The starting design was an 86-residue helical minibinder set against a helix-turn-helix domain-containing protein from Rhodospirillales.

Target sequence: MGFLMSMDESPSHAAANLAKSGRIVGFQINSARQERNLTRRDLGDLLGVSPEQVERYETGEEAVPAGKLYRISELFGLPVTDFFRQPD

Starting binder sequence: MSEEELKEIKEMLEEIMELLEDFDFTEELYKELRKIIKETKSLEEAKRKILEVVHKALVEYYEKYGEEEKVNAAFWYAVDILFGPQ

Structure prediction before any mutation:
């Protein structure tokens, strides 16, 4: 995970939920990026991160920071809640 | 919303407001959040509207004060409260 939970002594349920939400958001970022014919390098340049970091966001390996997600929402012209739609 | 759904969203909002106490948000934010519950007829729509408001407030906080890790933790905790385990 790319951010620290509240130094979670809790069971893996909280970590699993964050991973699931991160995967959903990452999937939707990937889908929206590809619809706009942008490479991961293109999006990385717009966000100030490497294409490898974009990949980590898109796979859910690292949760996208709130500021980056806000920027993505602006760049793509999508309400932030579009990124929380279940893929199927 | 059903009585059960109203209770559920109110509890979620109370948890979110408690989470946000570590930030210096004004009562105007909390009034806006409570208004969503009163005006929205669908549990899922209320959750989405609450997240949009919270997200914007946290980003504005970040733009003014930085504290990126604190902001990110709060954002994803709010996501977990609203969309986490049922």
């Amino acid at each position: 995970m790319g951010f620290l939970m509240s130094m979670d002594e809790s069971p893996s349920h909280a970590a699993a939920n964050l991973a699931k939400s991160g995967r959903i958001v990452g999937f939707q970022i990937n889908s929206a990026r590809q619809e706009r014919n942008l490479t991961r390098r293109d999006l990385g340049d717009l966000l100030g991160v490497s294409p490898e970091q974009v990949e980590r966001y898109e796979t859910g390996e690292e949760a996208v920071p709130a500021g980056k997600l806000y920027r993505i929402s602006e760049l793509f012209g999508l309400p932030v809640t579009d990124f929380f739609r279940q893929p199927d | 919303m059903s009585e059960e759904e109203l209770k559920e969203i109110k509890e979620m909002l109370e948890e979110i407001m408690e989470l946000l106490e570590d930030f210096d948000f004004t009562e105007e934010l909390y009034k806006e959040l409570r208004k969503i519950i009163k005006e929205t007829k669908s549990l899922e729509e209320a959750k989405r509207k609450i997240l949009e408001v919270v997200h914007k407030a946290l980003v504005e906080y970040y733009e003014k004060y930085g504290e990126e890790e604190k902001v990110n933790a709060a954002f994803w905790y709010a996501v977990d409260i609203l969309f986490g385990p049922q």

All structures here were computer models, and every effect on binding was predicted from them rather than measured.

The binder met the target with its third and fourth helices. From helix 3, R48 and E52 lay against target T81, L51 against target F84, and V59 against target Y70. Binder H55 sat among target L69, Y70 and V80 and hydrogen-bonded to the backbone of target A66, as did N72 from helix 4. Further along that helix, F75 touched target A66, L69 and F84, while W76 covered target L18, S21, G22, V25, A63 and V64 and bonded to the V64 backbone. Binder Y77 bonded to target S6, binder V79 met target F84, and binder D80 and P85 rested on target N17.

Each trial mutated the best design so far, called the reference, which at first was the starting design.

Trial 1 made E21->K, D80->V and P85->N, and predicted binding improved over the reference. In helix 4, valine kept the aspartate's contact with target N17 and added target L18, plausibly because a nonpolar side chain suits a leucine neighbour. In the tail, N85 gave up the proline's contact, while binder Q86 gained a backbone hydrogen bond to target K20. Position 21, in helix 1, had no lasting contact either way. All three were carried forward, their contributions unseparated.

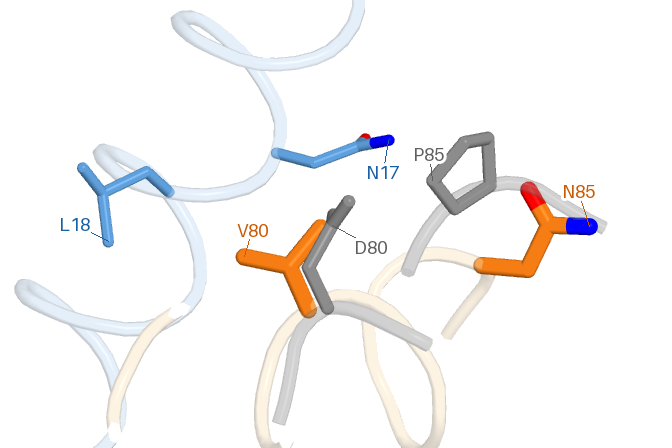
D80->V and P85->N beside target N17 and L18, with old side chains gray, new ones orange and target residues blue. Here and below, any dashes link polar atoms that lie close in one sampled model; a bond that most other predictions lack is treated as absent in the text.

Trial 2 introduced R48->E, K56->R and V80->I, and the result was a steep decline in predicted binding. E48 still met target T81, and I80 still met target N17 and L18. Position 56 lost a faint touch on target Y70, and binder H55 slipped off target L69. The charge reversal or the bulkier isoleucine may have shifted the fit, but these modest changes hardly explained so large a loss.

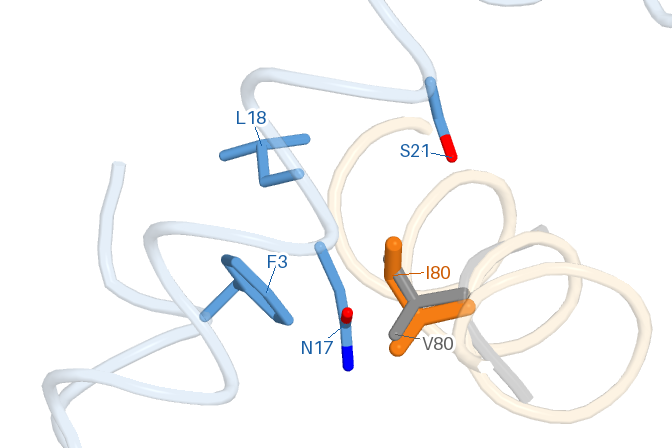
V80->I with target F3, N17, L18 and S21.

In trial 3, according to the model, L51->Q and N72->L severely impaired recognition of the target. The variant could not be placed reliably, so only the old contacts offered clues. Glutamine put a polar group where leucine had met target F84, and a leucine side chain at 72 could not repeat the hydrogen bond to the target A66 backbone. Either might have been costly.

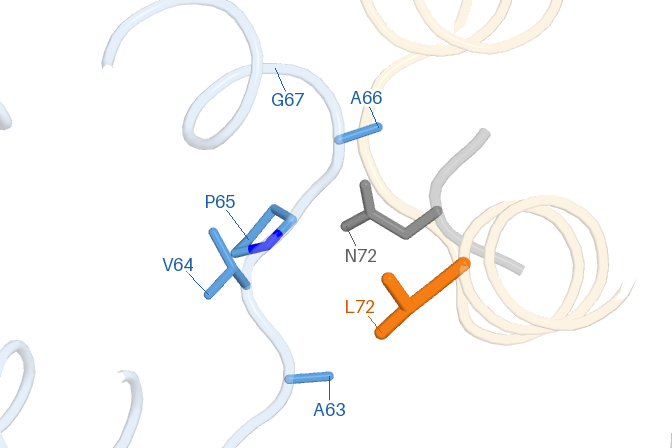
N72->L with the target stretch from A63 to G67.

After N72->S and F75->A in trial 4, computed binding deteriorated sharply, and no dependable bound arrangement emerged. Serine can form hydrogen bonds, but may have been too short to reach target A66. Alanine removed the ring that had lain against target A66, L69 and F84, presumably leaving that hydrophobic patch poorly covered.

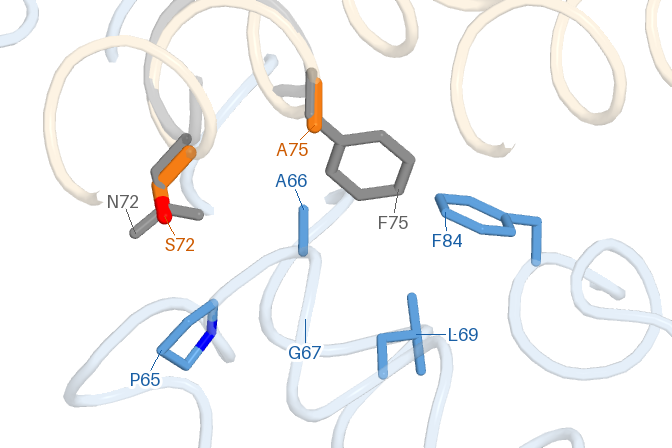
N72->S and F75->A, laid onto the reference pose, near target P65, A66, L69 and F84.

Trial 5 evaluated E69->M, F75->Y and G84->T, and the prediction was strongly unfavorable, with the binder's placement left uncertain. Tyrosine added a hydroxyl to a ring in nonpolar surroundings, where it might have found no partner. Threonine replaced a flexible loop glycine that had grazed target N17 and S21. Binder E69 had held no persistent contact, although that did not clear its mutation of blame.

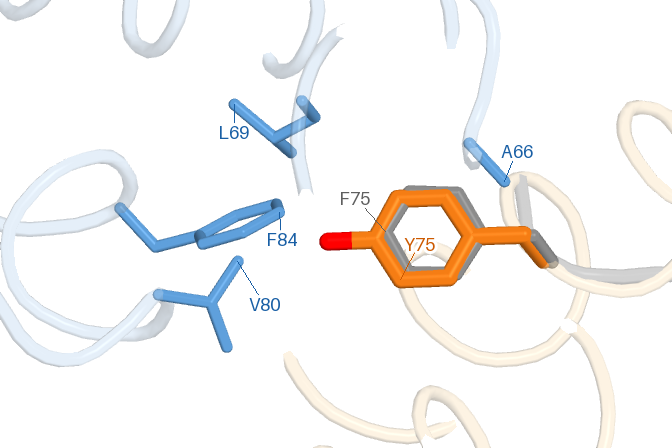
F75->Y, laid onto the reference pose, among target A66, L69, V80 and F84.

Trial 6 made L51->N, F75->K and V79->T, and predicted binding fell far below the reference. The model found no convincing complex. All three original side chains had touched target F84, and all three replacements were polar or charged. Burying such groups costs them their bonds to water, a likely reason for the loss.

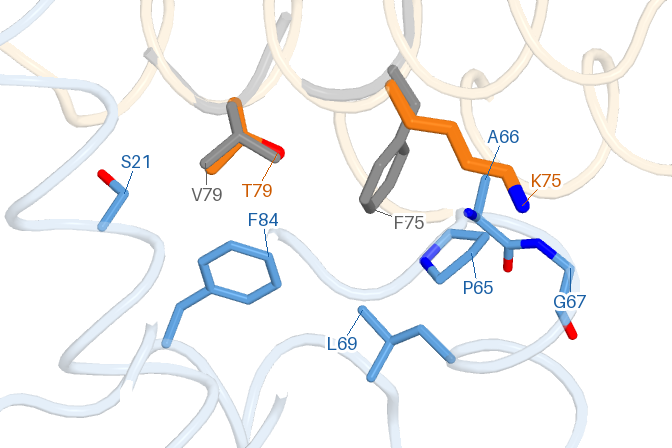
F75->K and V79->T, laid onto the reference pose, near target S21, A66, L69 and F84.

Introducing H55->L and V79->L in trial 7 brought a large decline in expected binding. L55 kept target Y70 and V80 but lost target L69 and the histidine's hydrogen bond to target A66. L79 still met target F84 and now reached target S21 as well. An added contact need not be a benefit, since a larger side chain may crowd the interface.

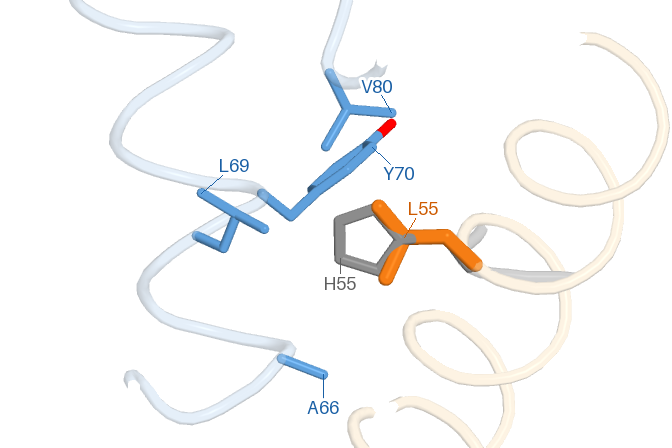
H55->L with target A66, L69, Y70 and V80.

In trial 8, the model indicated that N72->L, A73->L and F75->M greatly impaired recognition, and it offered no trustworthy placement. Helix 4 again lacked the amide that had bonded to target A66, and a flexible methionine stood in for the flat ring at 75. Binder A73 had only brushed target L4. The changes at 72 and 75 seemed the likelier causes, though neither was tested alone.

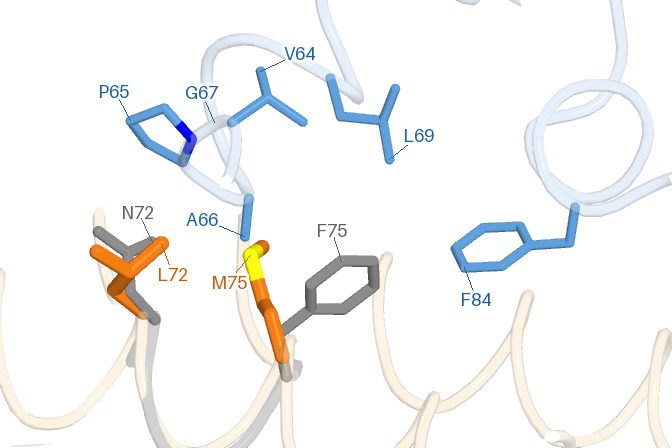
F75->M and N72->L, laid onto the reference pose, near target P65, A66, L69 and F84.

Modelled binding after H55->L and E69->Y in trial 9 deteriorated. Leucine touched target A66, Y70 and V80, but once more lacked the backbone hydrogen bond and the contact with target L69. Binder position 69, in helix 4, had no stable contact before or after. The visible losses were at 55, but the pair could not show which mutation was responsible.

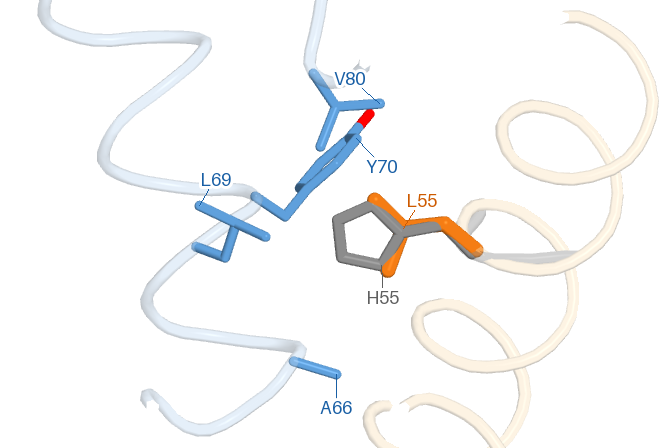
H55->L beside target A66, L69, Y70 and V80.

Trial 11's numbering aside, each comparison still used the design from trial 1. Trial 10 evaluated H55->V, Y77->R and F83->L, and the computed verdict was strongly unfavorable. Of the histidine's partners, the short valine kept only target V80. Arginine lost the contact that binder Y77 made with target E9 in the reference, while L83 settled against target F84, which the phenylalanine had only skimmed. The thinner coverage at 55 plausibly contributed.

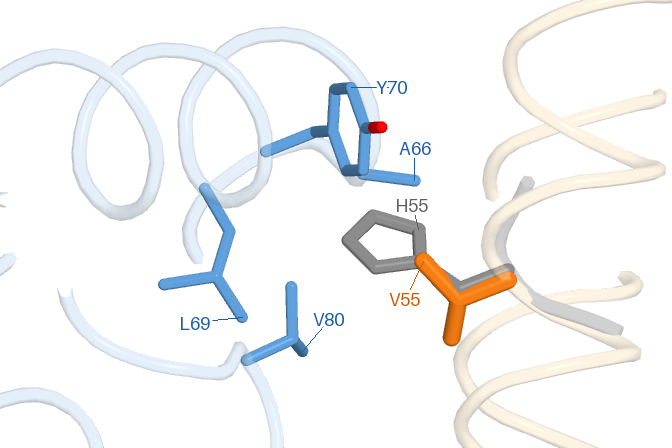
H55->V with target A66, L69, Y70 and V80.

Trial 11 made E69->Y alone, and predicted binding deteriorated greatly against the reference. Neither side chain held a regular contact with the target, so the contacts did not explain it. This mutation did more harm alone than when paired with H55->L, which meant the loss in trial 9 could not simply be assigned to the missing histidine.

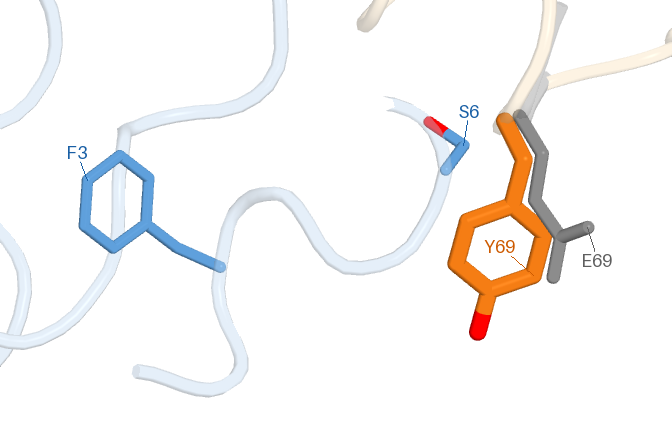
E69->Y with target F3 and S6.

Trial 12 introduced L51->V and E52->Q in helix 3, giving no real shift in predicted binding. Valine maintained contact with target F84, and glutamine touched target V80 as well as T81. Binder V59 gained target A66 and binder F83 gained target F84, while binder H55 lost target L69. A smaller nonpolar residue at 51 thus appeared tolerable in this pairing, but neither mutation was kept.

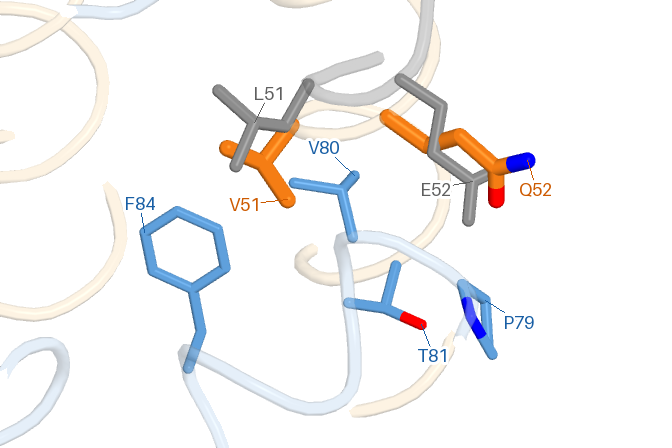
E52->Q and L51->V with target P79, V80, T81 and F84.

In trial 13, according to the model, V79->A greatly enhanced recognition of the target. Alanine still touched target F84, and its helix 4 neighbours gained contacts: W76 with target F84, and F83 with target T81 and F84. The smaller side chain probably let those aromatic rings settle closer, a reading consistent with the poor showing of the variants carrying threonine or leucine here. This single mutation earned the credit and entered the reference.

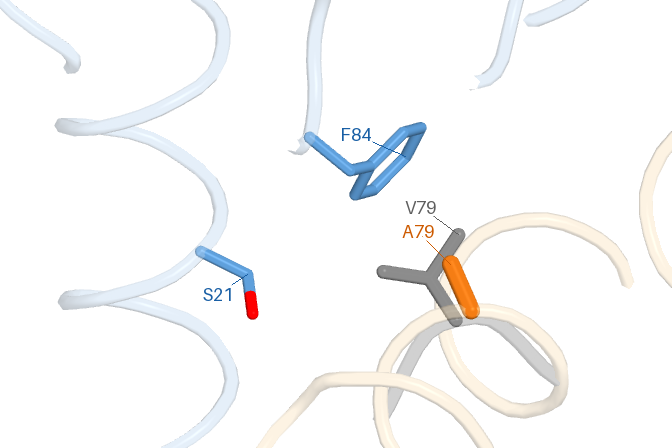
V79->A with target S21 and F84.

After A73->K in trial 14, computed binding remained comparable. Neither residue at this helix 4 position engaged the target consistently, which may be why a long, charged side chain was tolerated. Binder F83 lost its contact with target T81, and the mutation was not carried forward.

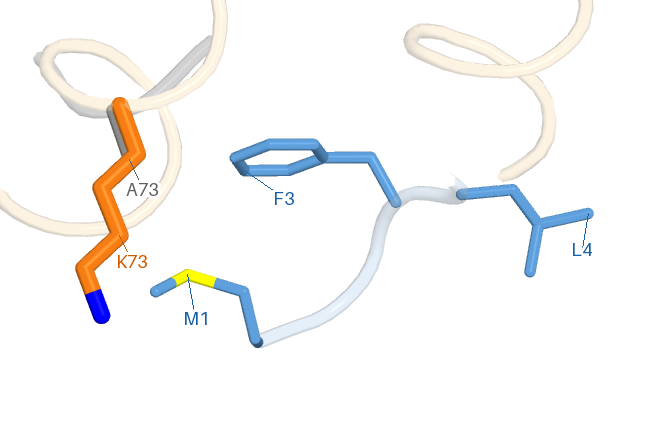
A73->K with target M1, F3 and L4.

Trial 15 evaluated E18->Q, and the prediction was neutral. This helix 1 position formed no lasting contact with or without its charge. Binder I81 picked up target M7 to no evident benefit, and the reference stayed unchanged.

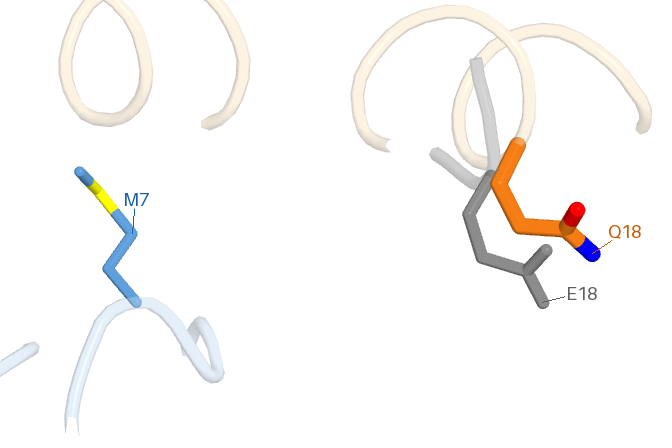
E18->Q with target M7.

Trial 16 made A74->M, Y77->N and Q86->Y, and predicted binding dropped below the reference. At the binder's end, tyrosine exchanged backbone hydrogen bonds with target K20 and Q86 for one with target F84, and lay against target K20, S21, I24 and Q86. Binder Y77 had been resting on target L4, whereas asparagine only grazed target F3, L4 and M5. Position 74 remained unengaged. Broader contact at the tail was not enough to make a better design.

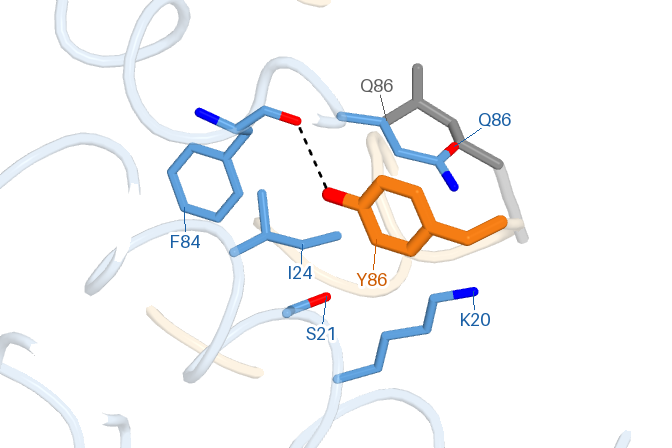
Q86->Y with target K20, S21, I24, F84 and Q86.

Introducing E15->D, R48->Q and Y77->L in trial 17 produced a steep decline in expected binding, with no reliable docking. In the reference, these positions had respectively brushed target S6, met target T81 and met target L4. Aspartate favors helices less than glutamate does, and glutamine removed a charge, but the cause remained unresolved.

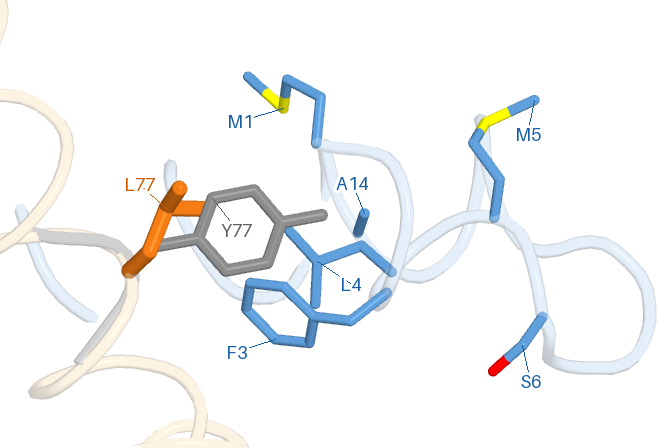
Y77->L with target F3, L4, M5, S6 and A14.

In trial 18, the model indicated that Y77->M, G84->Q and N85->L severely impaired recognition. Methionine met target F3 in place of L4, and binder Q84 only skimmed target N17. L85 traded the reference's hydrogen bond to target N17 for contact with target K20 and I24. Binder F83 lost target T81, and binder Q86 no longer lay against target Q86. Losing both a flexible glycine and a polar anchor may have rearranged the tail unfavorably.

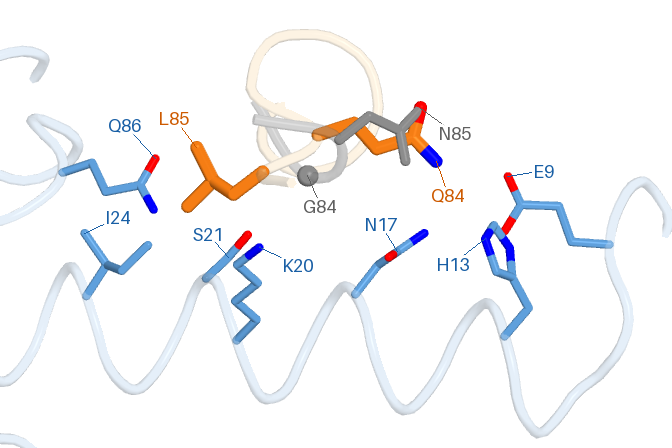
N85->L and G84->Q near target N17, K20, S21, I24 and Q86.

After Y62->L and Y77->G in trial 19, predicted binding improved, and both mutations were kept. In helix 3, L62 lightly touched target G67, where tyrosine had made no regular contact. Glycine at 77 gave up the contact with target L4. Removing bulk may have eased the fit, but the contacts did not establish why, or which mutation helped.

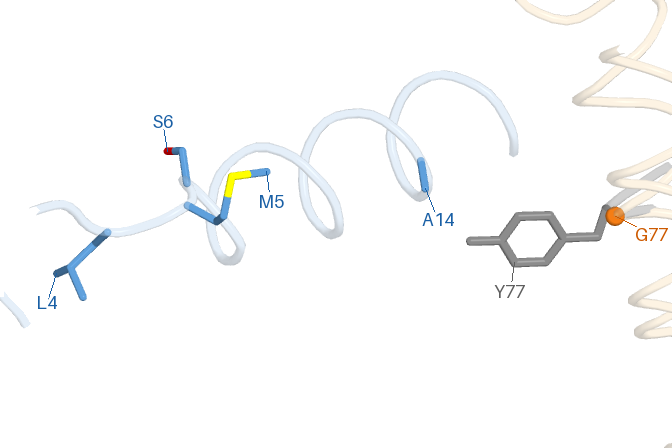
Y77->G with target L4, M5, S6 and A14.

The design from trial 19 was the best overall, carrying E21->K, Y62->L, Y77->G, V79->A, D80->V and P85->N. It was predicted to bind far better than the start, and its interface was modelled with confidence.

Final binder sequence: MSEEELKEIKEMLEEIMELLKDFDFTEELYKELRKIIKETKSLEEAKRKILEVVHKALVEYLEKYGEEEKVNAAFWGAAVILFGNQ

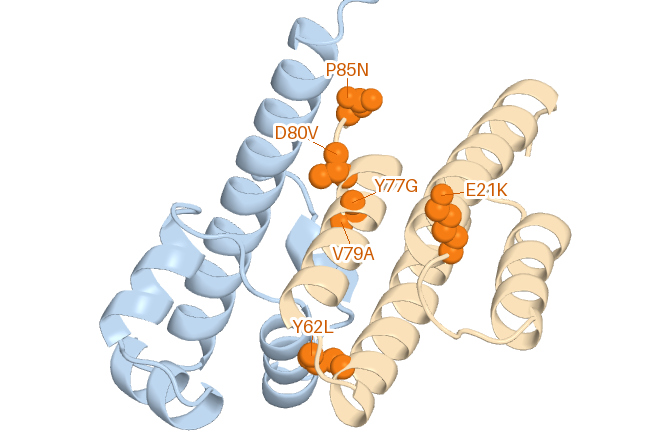
The whole final complex, with the target pale blue, the binder pale orange and side chains that differ from the start as orange spheres.

Taken together, the predictions favored a close nonpolar fit around target F84, supplied by binder L51, F75, W76, A79 and F83. The clearest lesson was to keep position 79 small, apparently so that its aromatic neighbours could reach the target. Position 51 accepted leucine or valine, while every variant that replaced F75 fared far worse, always with other mutations present. W76, never varied, spanned the target surface from L18 to V64, and binder V80 gave nonpolar cover to target L18.

Around this core, the favored designs bonded to the target backbone, through binder H55 and N72 to target A66 and through binder W76 to target V64. Binder R48 and V59 covered target T81 and Y70, and the tail kept a glycine at 84, with N85 and Q86 bonding to target N17 and K20. Position 77 needed no side chain, at least alongside L62.

The predictions argued against polar replacements around target F84 and against giving up the hydrogen-bonding side chains at binder 55 and 72, although that evidence came from combined mutations. They also disfavored tyrosine in place of binder E69, so a position without a visible contact was not necessarily free to change.